Substitutions in a nanobody against the ribonuclease VapC

A lysine on one of the target's helices faced both an aspartate and an arginine from the starting binder, placing it between attraction and repulsion. The target was ribonuclease VapC from Alicyclobacillus, and the binder was a 125-residue nanobody. Every structure and binding change here came from computer prediction, with nothing measured at the bench.

Target sequence: MSKSVHPSEMWVDSNVLLRLITGDPPKQAEEVAQLAEYLDRGLVSLRVPAIVFAELCWVLESFYGKHPTEIAKVLEQLTEVKGLEIEEKEIVLEALRDFDEQHVDYIDAYIAAKARHSKCPTVLTWNQKHFRRLQVGHVTPGDVLRSGE

Starting nanobody: QVQLQESGGGLVQAGGSLRLSCAASGRTISDLNMGWFRKAPGKEREFVAAIGAFGDRIYYADSVKGRFAFSRDNAKNTVYLQMNSLKPEDTAVYYCVATENLLYRLPLPSGYDYWGQGTQVTVSS

The predicted pose of the binder on its target:
Amino acid sequence: MSKSVHPSEMWVDSNVLLRLITGDPPKQAEEVAQLAEYLDRGLVSLRVPAIVFAELCWVLESFYGKHPTEIAKVLEQLTEVKGLEIEEKEIVLEALRDFDEQHVDYIDAYIAAKARHSKCPTVLTWNQKHFRRLQVGHVTPGDVLRSGE
Amino acid sequence: QVQLQESGGGLVQAGGSLRLSCAASGRTISDLNMGWFRKAPGKEREFVAAIGAFGDRIYYADSVKGRFAFSRDNAKNTVYLQMNSLKPEDTAVYYCVATENLLYRLPLPSGYDYWGQGTQVTVSS
Repeated sequence: MSKSVHPSEMWVDSNVLLRLITGDPPKQAEEVAQLAEYLDRGLVSLRVPAIVFAELCWVLESFYGKHPTEIAKVLEQLTEVKGLEIEEKEIVLEALRDFDEQHVDYIDAYIAAKARHSKCPTVLTWNQKHFRRLQVGHVTPGDVLRSGE
Repeated sequence: QVQLQESGGGLVQAGGSLRLSCAASGRTISDLNMGWFRKAPGKEREFVAAIGAFGDRIYYADSVKGRFAFSRDNAKNTVYLQMNSLKPEDTAVYYCVATENLLYRLPLPSGYDYWGQGTQVTVSS
């Protein structure tokens, strides 16, 4: 059953969220911050794809020079913004925690989180050190080929 | 719990300078968005300056741009407001403010969770 009145619903790209996070450049950041009032009032609702968090982590670390602890903290706050609908929120939060605490790339943390929440909790990878830190089952392509004999 | 303690207010002649300090406790200022507001008698609270913990961008009210400089010292857990070329119109109680919401940057008082008790700045003509 749907309501006859809808708030404006849109998907949001990473650059809009980046302006909210960084405050740079100031004019765009001011506009996005004022949009937060619309979110709070329920006048607009924004859907955030899970992949956006991978881009945000990369940009904030590689371009803005921020430490994973700082990044995880602000992105966790982003997931709590009223009016933002976070795709795969539980997995995103788990990946952000591991990104901060396990010294791994966000994407590896995300893959590990996906595997842990699935019925097939094993990751095919050559990066055994990272996935060992993430405490998820893992095998190399060589392992698979040898077991096929 | 964040506590904010301002200092550095006082009486100064027009054209003079003062530096306000705000020492924070309970949280590191790298985890806070911080700012300054001021209240003159008969006027509403006025935004002065703000700095976000995550970004490096400092925001100033038009009335103080070029005269005031906001800065922070993470090692001392303190923010500063350097006020130069002071005018009688700058006379007010100055409040240090903070919020744990790292995404809030609007110049509205309602967005800041923590307020200092204020320090009086008086600029004589």

Numbering runs sequentially along each chain, without an antibody scheme. That lysine was the target's K73, and its neighbours were D31 and R27 in the binder's CDR1 loop. CDR2 lay against the target's I21, G23, D24, P26, K66, E70 and V74, while CDR3 set three leucines against helical surface. Each mutant was built on the running best, initially the starting nanobody, and compared with it.

Where L103Y was made, the binder's predicted affinity slipped. This CDR3 leucine had nestled against the target's L20, I21 and L78, and with tyrosine the complex could not be modelled reliably. A rigid ring tipped with a hydroxyl probably suited that aliphatic patch poorly.

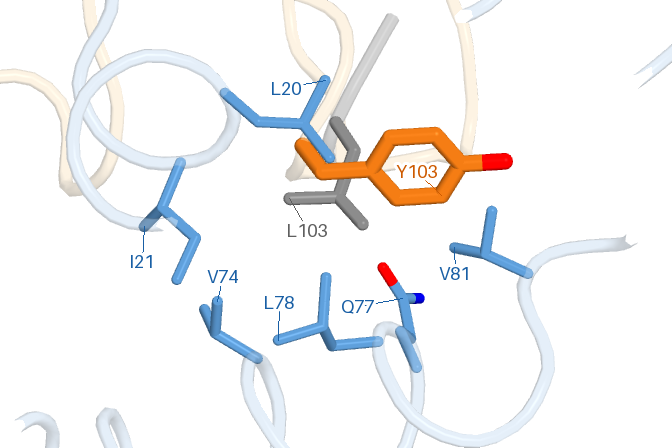
L103Y near the target's L20, I21 and L78, with the old side chain in gray, the new one in orange and target residues in blue. In every panel, a dashed line is a polar contact in that particular model; the text follows the consensus of the predictions, so the two can differ.

There was reason to expect that L102Y made binding weaker. The binder's L102 had rested on the target's K73, V74 and Q77, with a hydrogen bond from its backbone to Q77. The mutant had no trustworthy pose, perhaps because the larger ring could not fit at the same backbone spacing.

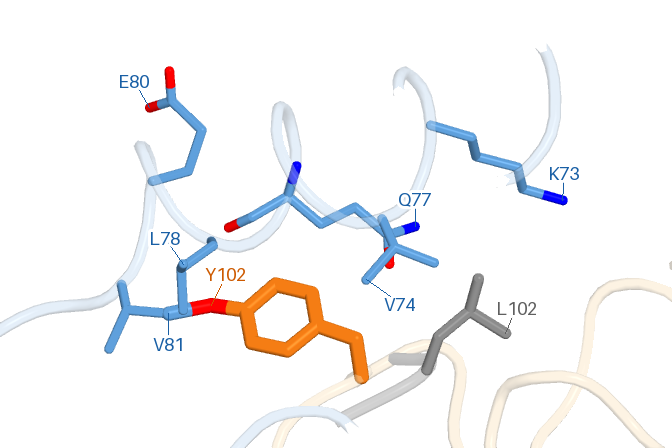
L102Y beside the target's K73, V74 and Q77.

My guess from the prediction was that F54Q weakened binding greatly. In CDR2, F54 had covered the target's I21, K66, E70 and V74 and hydrogen-bonded to K66 through its backbone. Glutamine left the binder's placement uncertain. I suspect a polar amide could not replace a broad ring lying on hydrophobic residues and the carbon stems of charged ones.

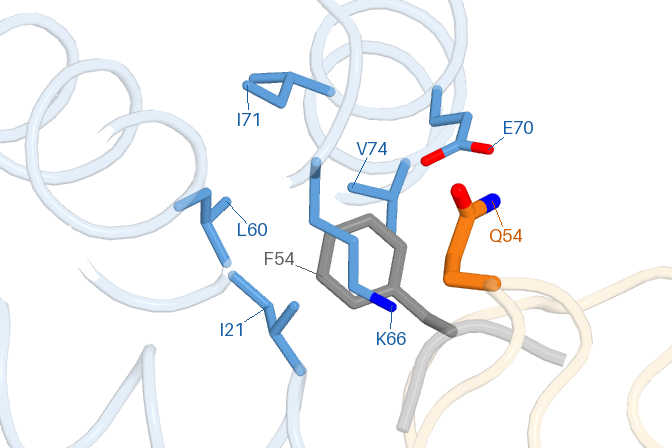
F54Q among the target's I21, K66, E70 and V74.

Computed for D56Y with Y59W, both in CDR2: weaker binding. The binder's D56 had only grazed the target's K66, whereas Y59 had leaned on P26 and hydrogen-bonded to the backbone of G23. No dependable pose emerged. Losing the tyrosine hydroxyl may have mattered, but neither substitution was tested alone.

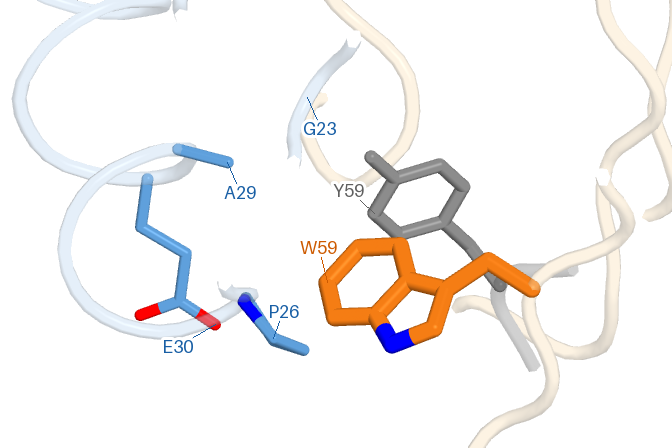
Y59W near the target's G23 and P26.

Against the target, the L103H and L106P mutant was predicted to perform far worse than the running best. The binder's L103 had met the target's L20, I21 and L78, and L106 had met A33 and Q34. The mutant's position was unresolved. Histidine brought polarity to a greasy patch and proline restricted the loop backbone, so either could have been responsible.

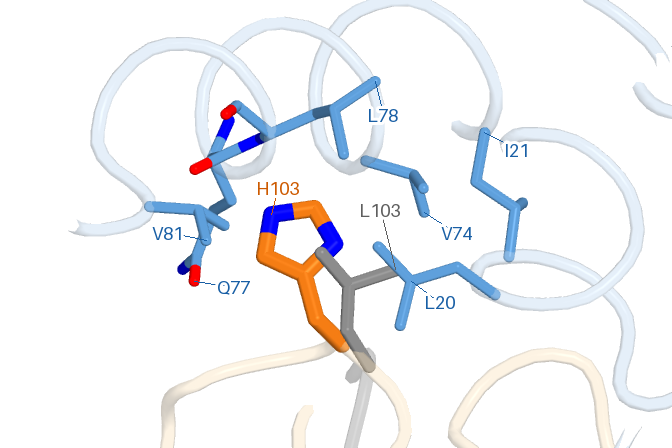
L103H facing the target's L20, I21 and L78.

The modelled outcome of L102Y with L103M was a less stable complex. Both leucines' contacts, around the target's Q77 and L20 respectively, gave way to an uncertain pose. Since L102Y alone had already fared worse, this said little about methionine, except that it offered no rescue. The starting nanobody remained the running best.

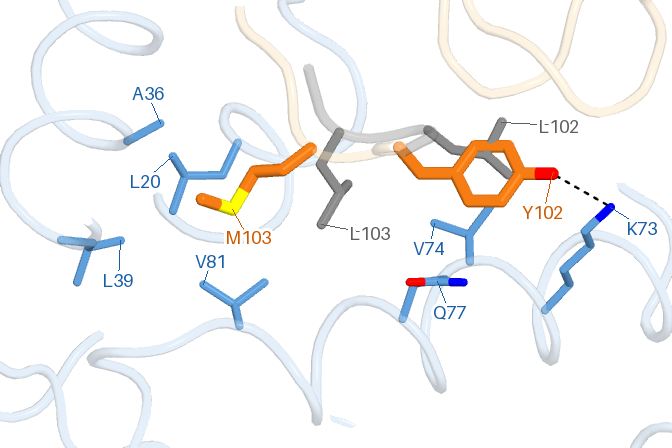
L102Y and L103M near the target's L20, K73, V74 and Q77.

Where Y104F and R105F were made together, predicted affinity climbed sharply, and this became the running best. Neither original CDR3 residue had held a steady contact. Now F104 lay against the target's L20, G23, A29 and A33 and formed a backbone-to-backbone hydrogen bond with L20, while F105 covered L20 and A36.

Glycine and alanine leave room for a ring to approach closely, so shedding a hydroxyl and a charge plausibly let the loop settle onto this nonpolar surface. The credit belonged to the pair. The gain came even though the binder's D31 lost its salt bridge to the target's K73, and L102 lost contact with the target's V74.

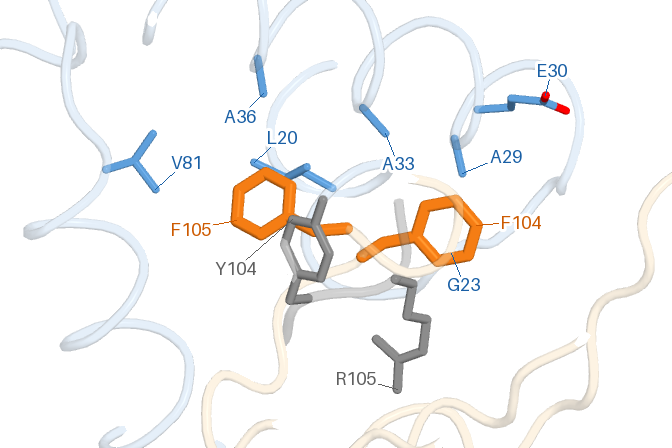
Y104F and R105F by the target's L20, G23, A29, A33 and A36, with the old binder laid onto the new pose.

There was reason to expect that G52M made binding stronger, and it was carried forward. Glycine at this CDR2 position had made no lasting contact, but methionine reached the target's T22. Its flexible side chain likely filled a gap, outweighing the loss of the backbone hydrogen bond from the binder's F54 to the target's K66.

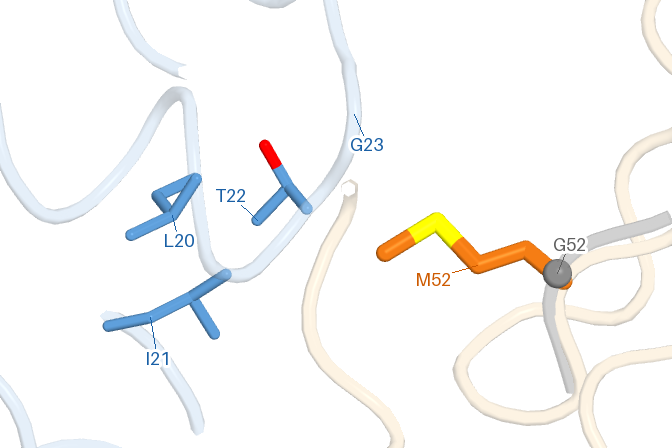
G52M next to the target's T22 and G23.

My guess from the modelling was that F104S with F105A weakened binding severely. The two rings had by then spanned the target's L20, G23, A29, E30, A33 and A36, and without them no convincing pose remained. Such short side chains presumably could not cover that surface, even though serine kept the backbone atoms needed to bond with L20.

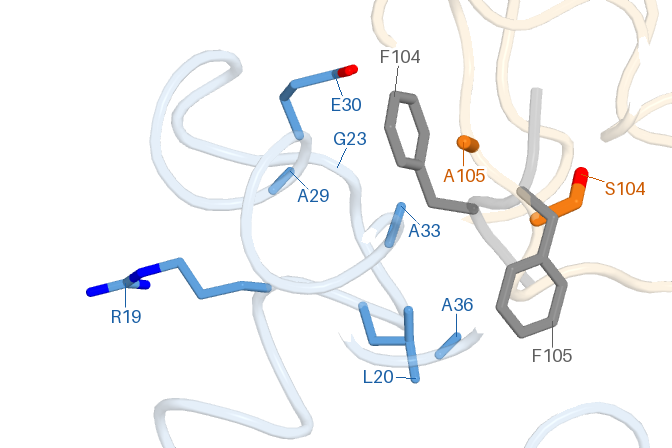
F104S and F105A over the target's L20, G23, A29, A33 and A36.

Computed for L102S with L108R, both in CDR3: much weaker binding. S102 kept the backbone hydrogen bond to the target's Q77 but gave up leucine's packing against K73 and Q77. R108 traded contact with the target's A33 for a salt bridge to E37, and the binder's F105 also lost A33. The new charge pair apparently could not pay for the lost packing, though the two substitutions' shares were unknown.

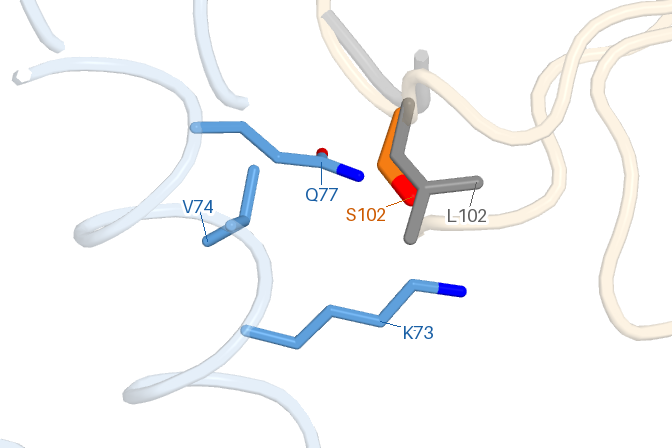
L102S beside the target's K73, V74 and Q77.

Against the target, the P109L mutant was predicted to do worse than the running best. Neither residue at this CDR3 position touched the target consistently, and the only other change was that the binder's R27 was no longer near the target's like-charged K73. The contacts did not explain the result, though proline may have helped hold the loop's shape.

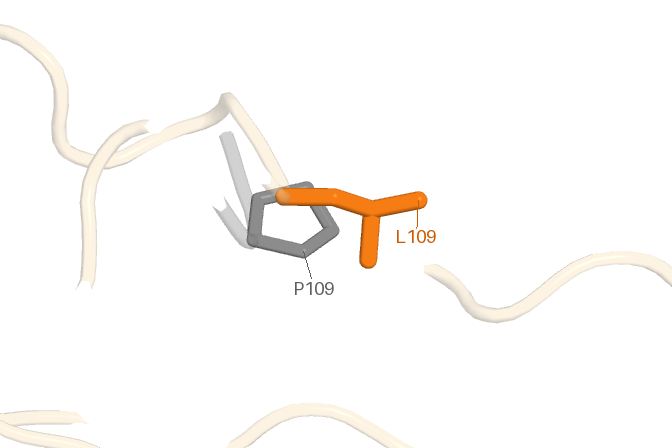
P109L, with no target residue close enough to be drawn.

The modelled outcome of G55I was a more stable complex, making it the running best. The CDR2 glycine had merely brushed the target's K66, whereas isoleucine settled against Y64, and the binder's F54 regained its backbone hydrogen bond to K66. A branched hydrocarbon is a natural partner for a tyrosine ring, and it may also have steadied the loop.

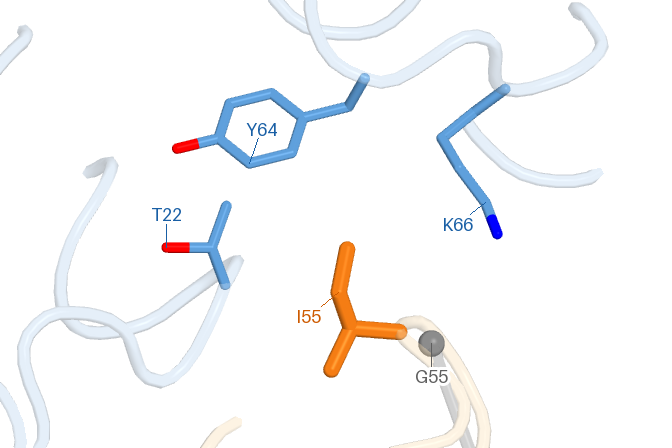
G55I near the target's Y64 and K66.

Where M52Y was made, predicted affinity fell steeply. Methionine had been touching the target's T22 and G23. Tyrosine kept both, added I21 and hydrogen-bonded to its backbone. Elsewhere, the binder's L102 regained the target's V74, and R27 was no longer close to the target's K73. These seemingly favorable changes did not account for the drop, although a stiff ring might have strained the fit.

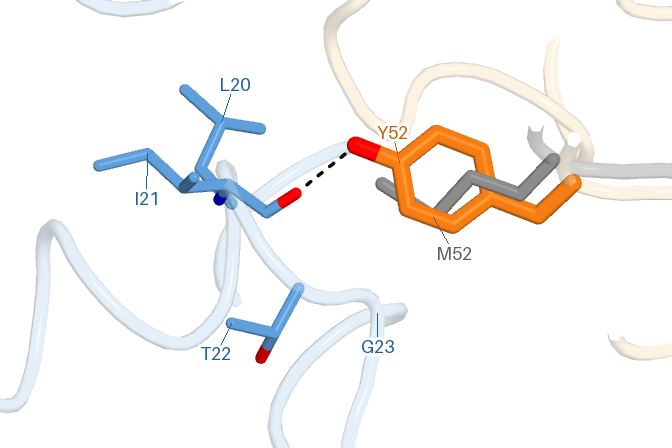
M52Y against the target's I21, T22 and G23.

There was reason to expect that R57K made binding neither stronger nor weaker, so arginine stayed. In CDR2 it had formed a salt bridge with the target's D24 and rested on P26, while lysine only skimmed both. That salt bridge seemingly contributed little, or keeping a positive charge nearby was enough.

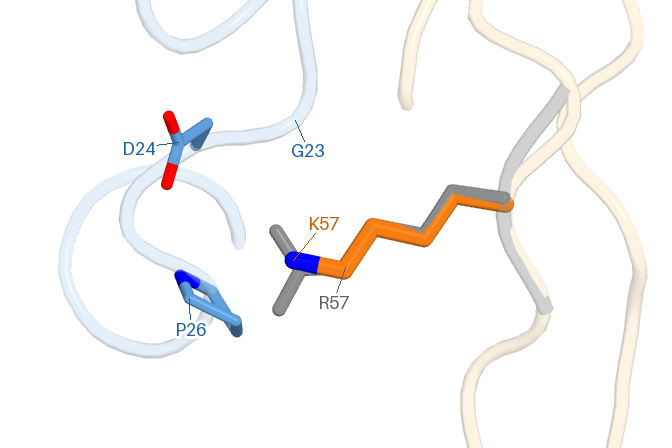
R57K near the target's D24 and P26.

My guess from the prediction was that L108M left binding essentially unchanged, and leucine was retained. It had contacted the target's A33 and E37, while methionine contacted Q34 and E37. One medium-sized nonpolar side chain seemed about as good as the other on this helix.

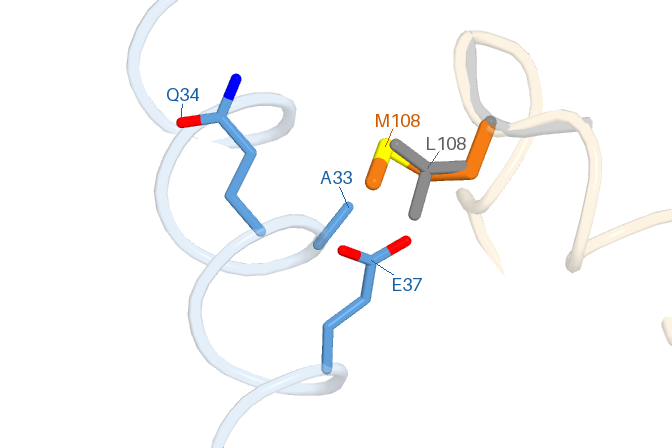
L108M alongside the target's A33, Q34 and E37.

Computed for F104E: far weaker binding. The binder's F104 had covered the target's L20, G23, A29 and E30 and bonded to the backbone of L20, but the mutant could not be placed with confidence. Glutamate would have put a charge on largely nonpolar surface, next to the like-charged E30. This suggested that position 104 mattered in its own right.

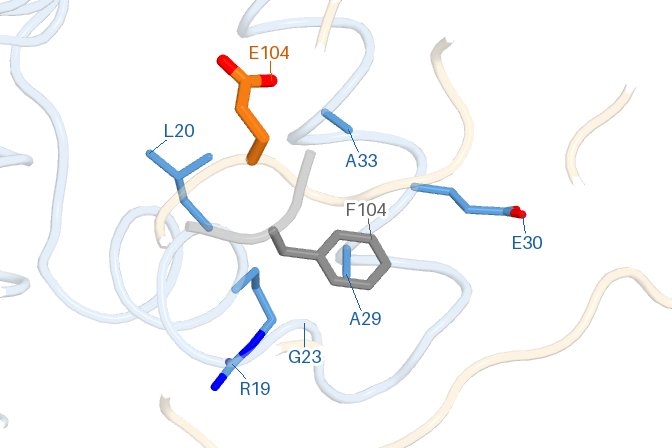
F104E by the target's L20, G23, A29 and E30.

Against the target, the M52T mutant was predicted to fare far worse than the running best. Methionine's contacts with the target's T22 and G23 vanished, and threonine made no stable ones. With glycine and tyrosine also trailing methionine, I inferred that this position favored reach combined with flexibility.

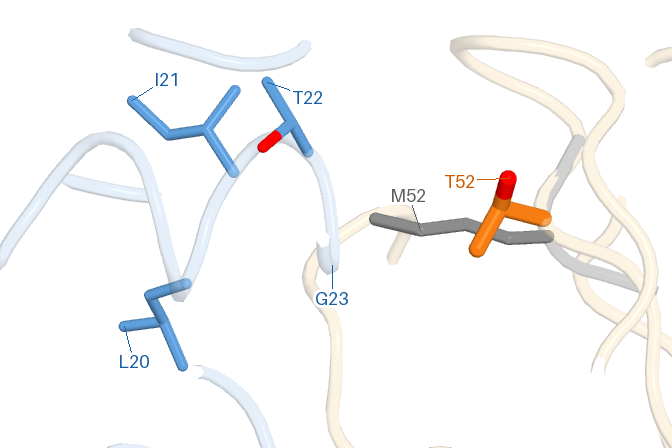
M52T near the target's T22 and G23.

The modelled outcome of L103G was a greatly destabilized complex. The binder's leucine had contacted the target's L20, I21, Q77 and L78, and no credible pose survived its removal. Glycine probably left a cavity and loosened the loop. Along with the earlier replacements, this pointed to a spot that needed filling by something of leucine's shape and character.

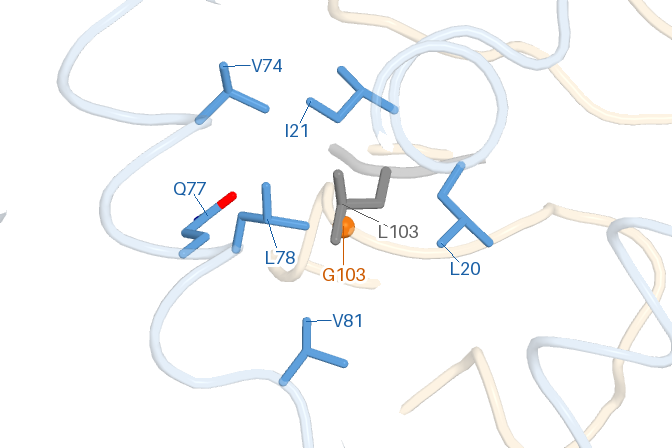
L103G facing the target's L20, I21, Q77 and L78.

The best design overall carried G52M, G55I, Y104F and R105F. It had a confidently modelled interface and was predicted to bind far better than the starting nanobody.

Final nanobody: QVQLQESGGGLVQAGGSLRLSCAASGRTISDLNMGWFRKAPGKEREFVAAIMAFIDRIYYADSVKGRFAFSRDNAKNTVYLQMNSLKPEDTAVYYCVATENLLFFLPLPSGYDYWGQGTQVTVSS

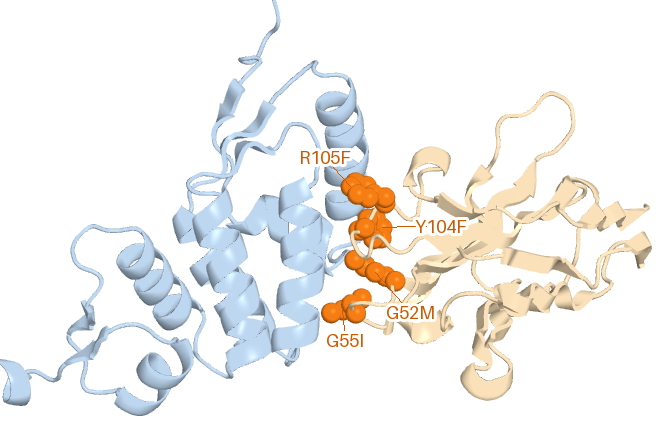
The whole final complex, with the target in pale blue, the binder in pale orange and side chains that differ from the start as orange spheres.

For this target, the predictions favored well-fitted nonpolar coverage centred on its L20 and I21. In the binder's CDR3, that meant leucine at 103 against the target's L20, I21 and L78, phenylalanines at 104 and 105 over its L20, G23 and nearby alanines, and leucine at 102 beside its K73. In CDR2, it meant phenylalanine at 54 against the target's I21 and V74, flexible methionine at 52 by its T22, and isoleucine at 55 against its Y64. Backbone hydrogen bonds to the target's L20, K66 and Q77 accompanied this packing. Binder position 57 accepted arginine or lysine, and 108 accepted leucine or methionine.

The predictions disfavored small, polar or charged replacements at the main packing positions, tyrosine at 52, 102 or 103, and leucine in place of the binder's P109. They also gave no reason to trade nonpolar packing for a salt bridge.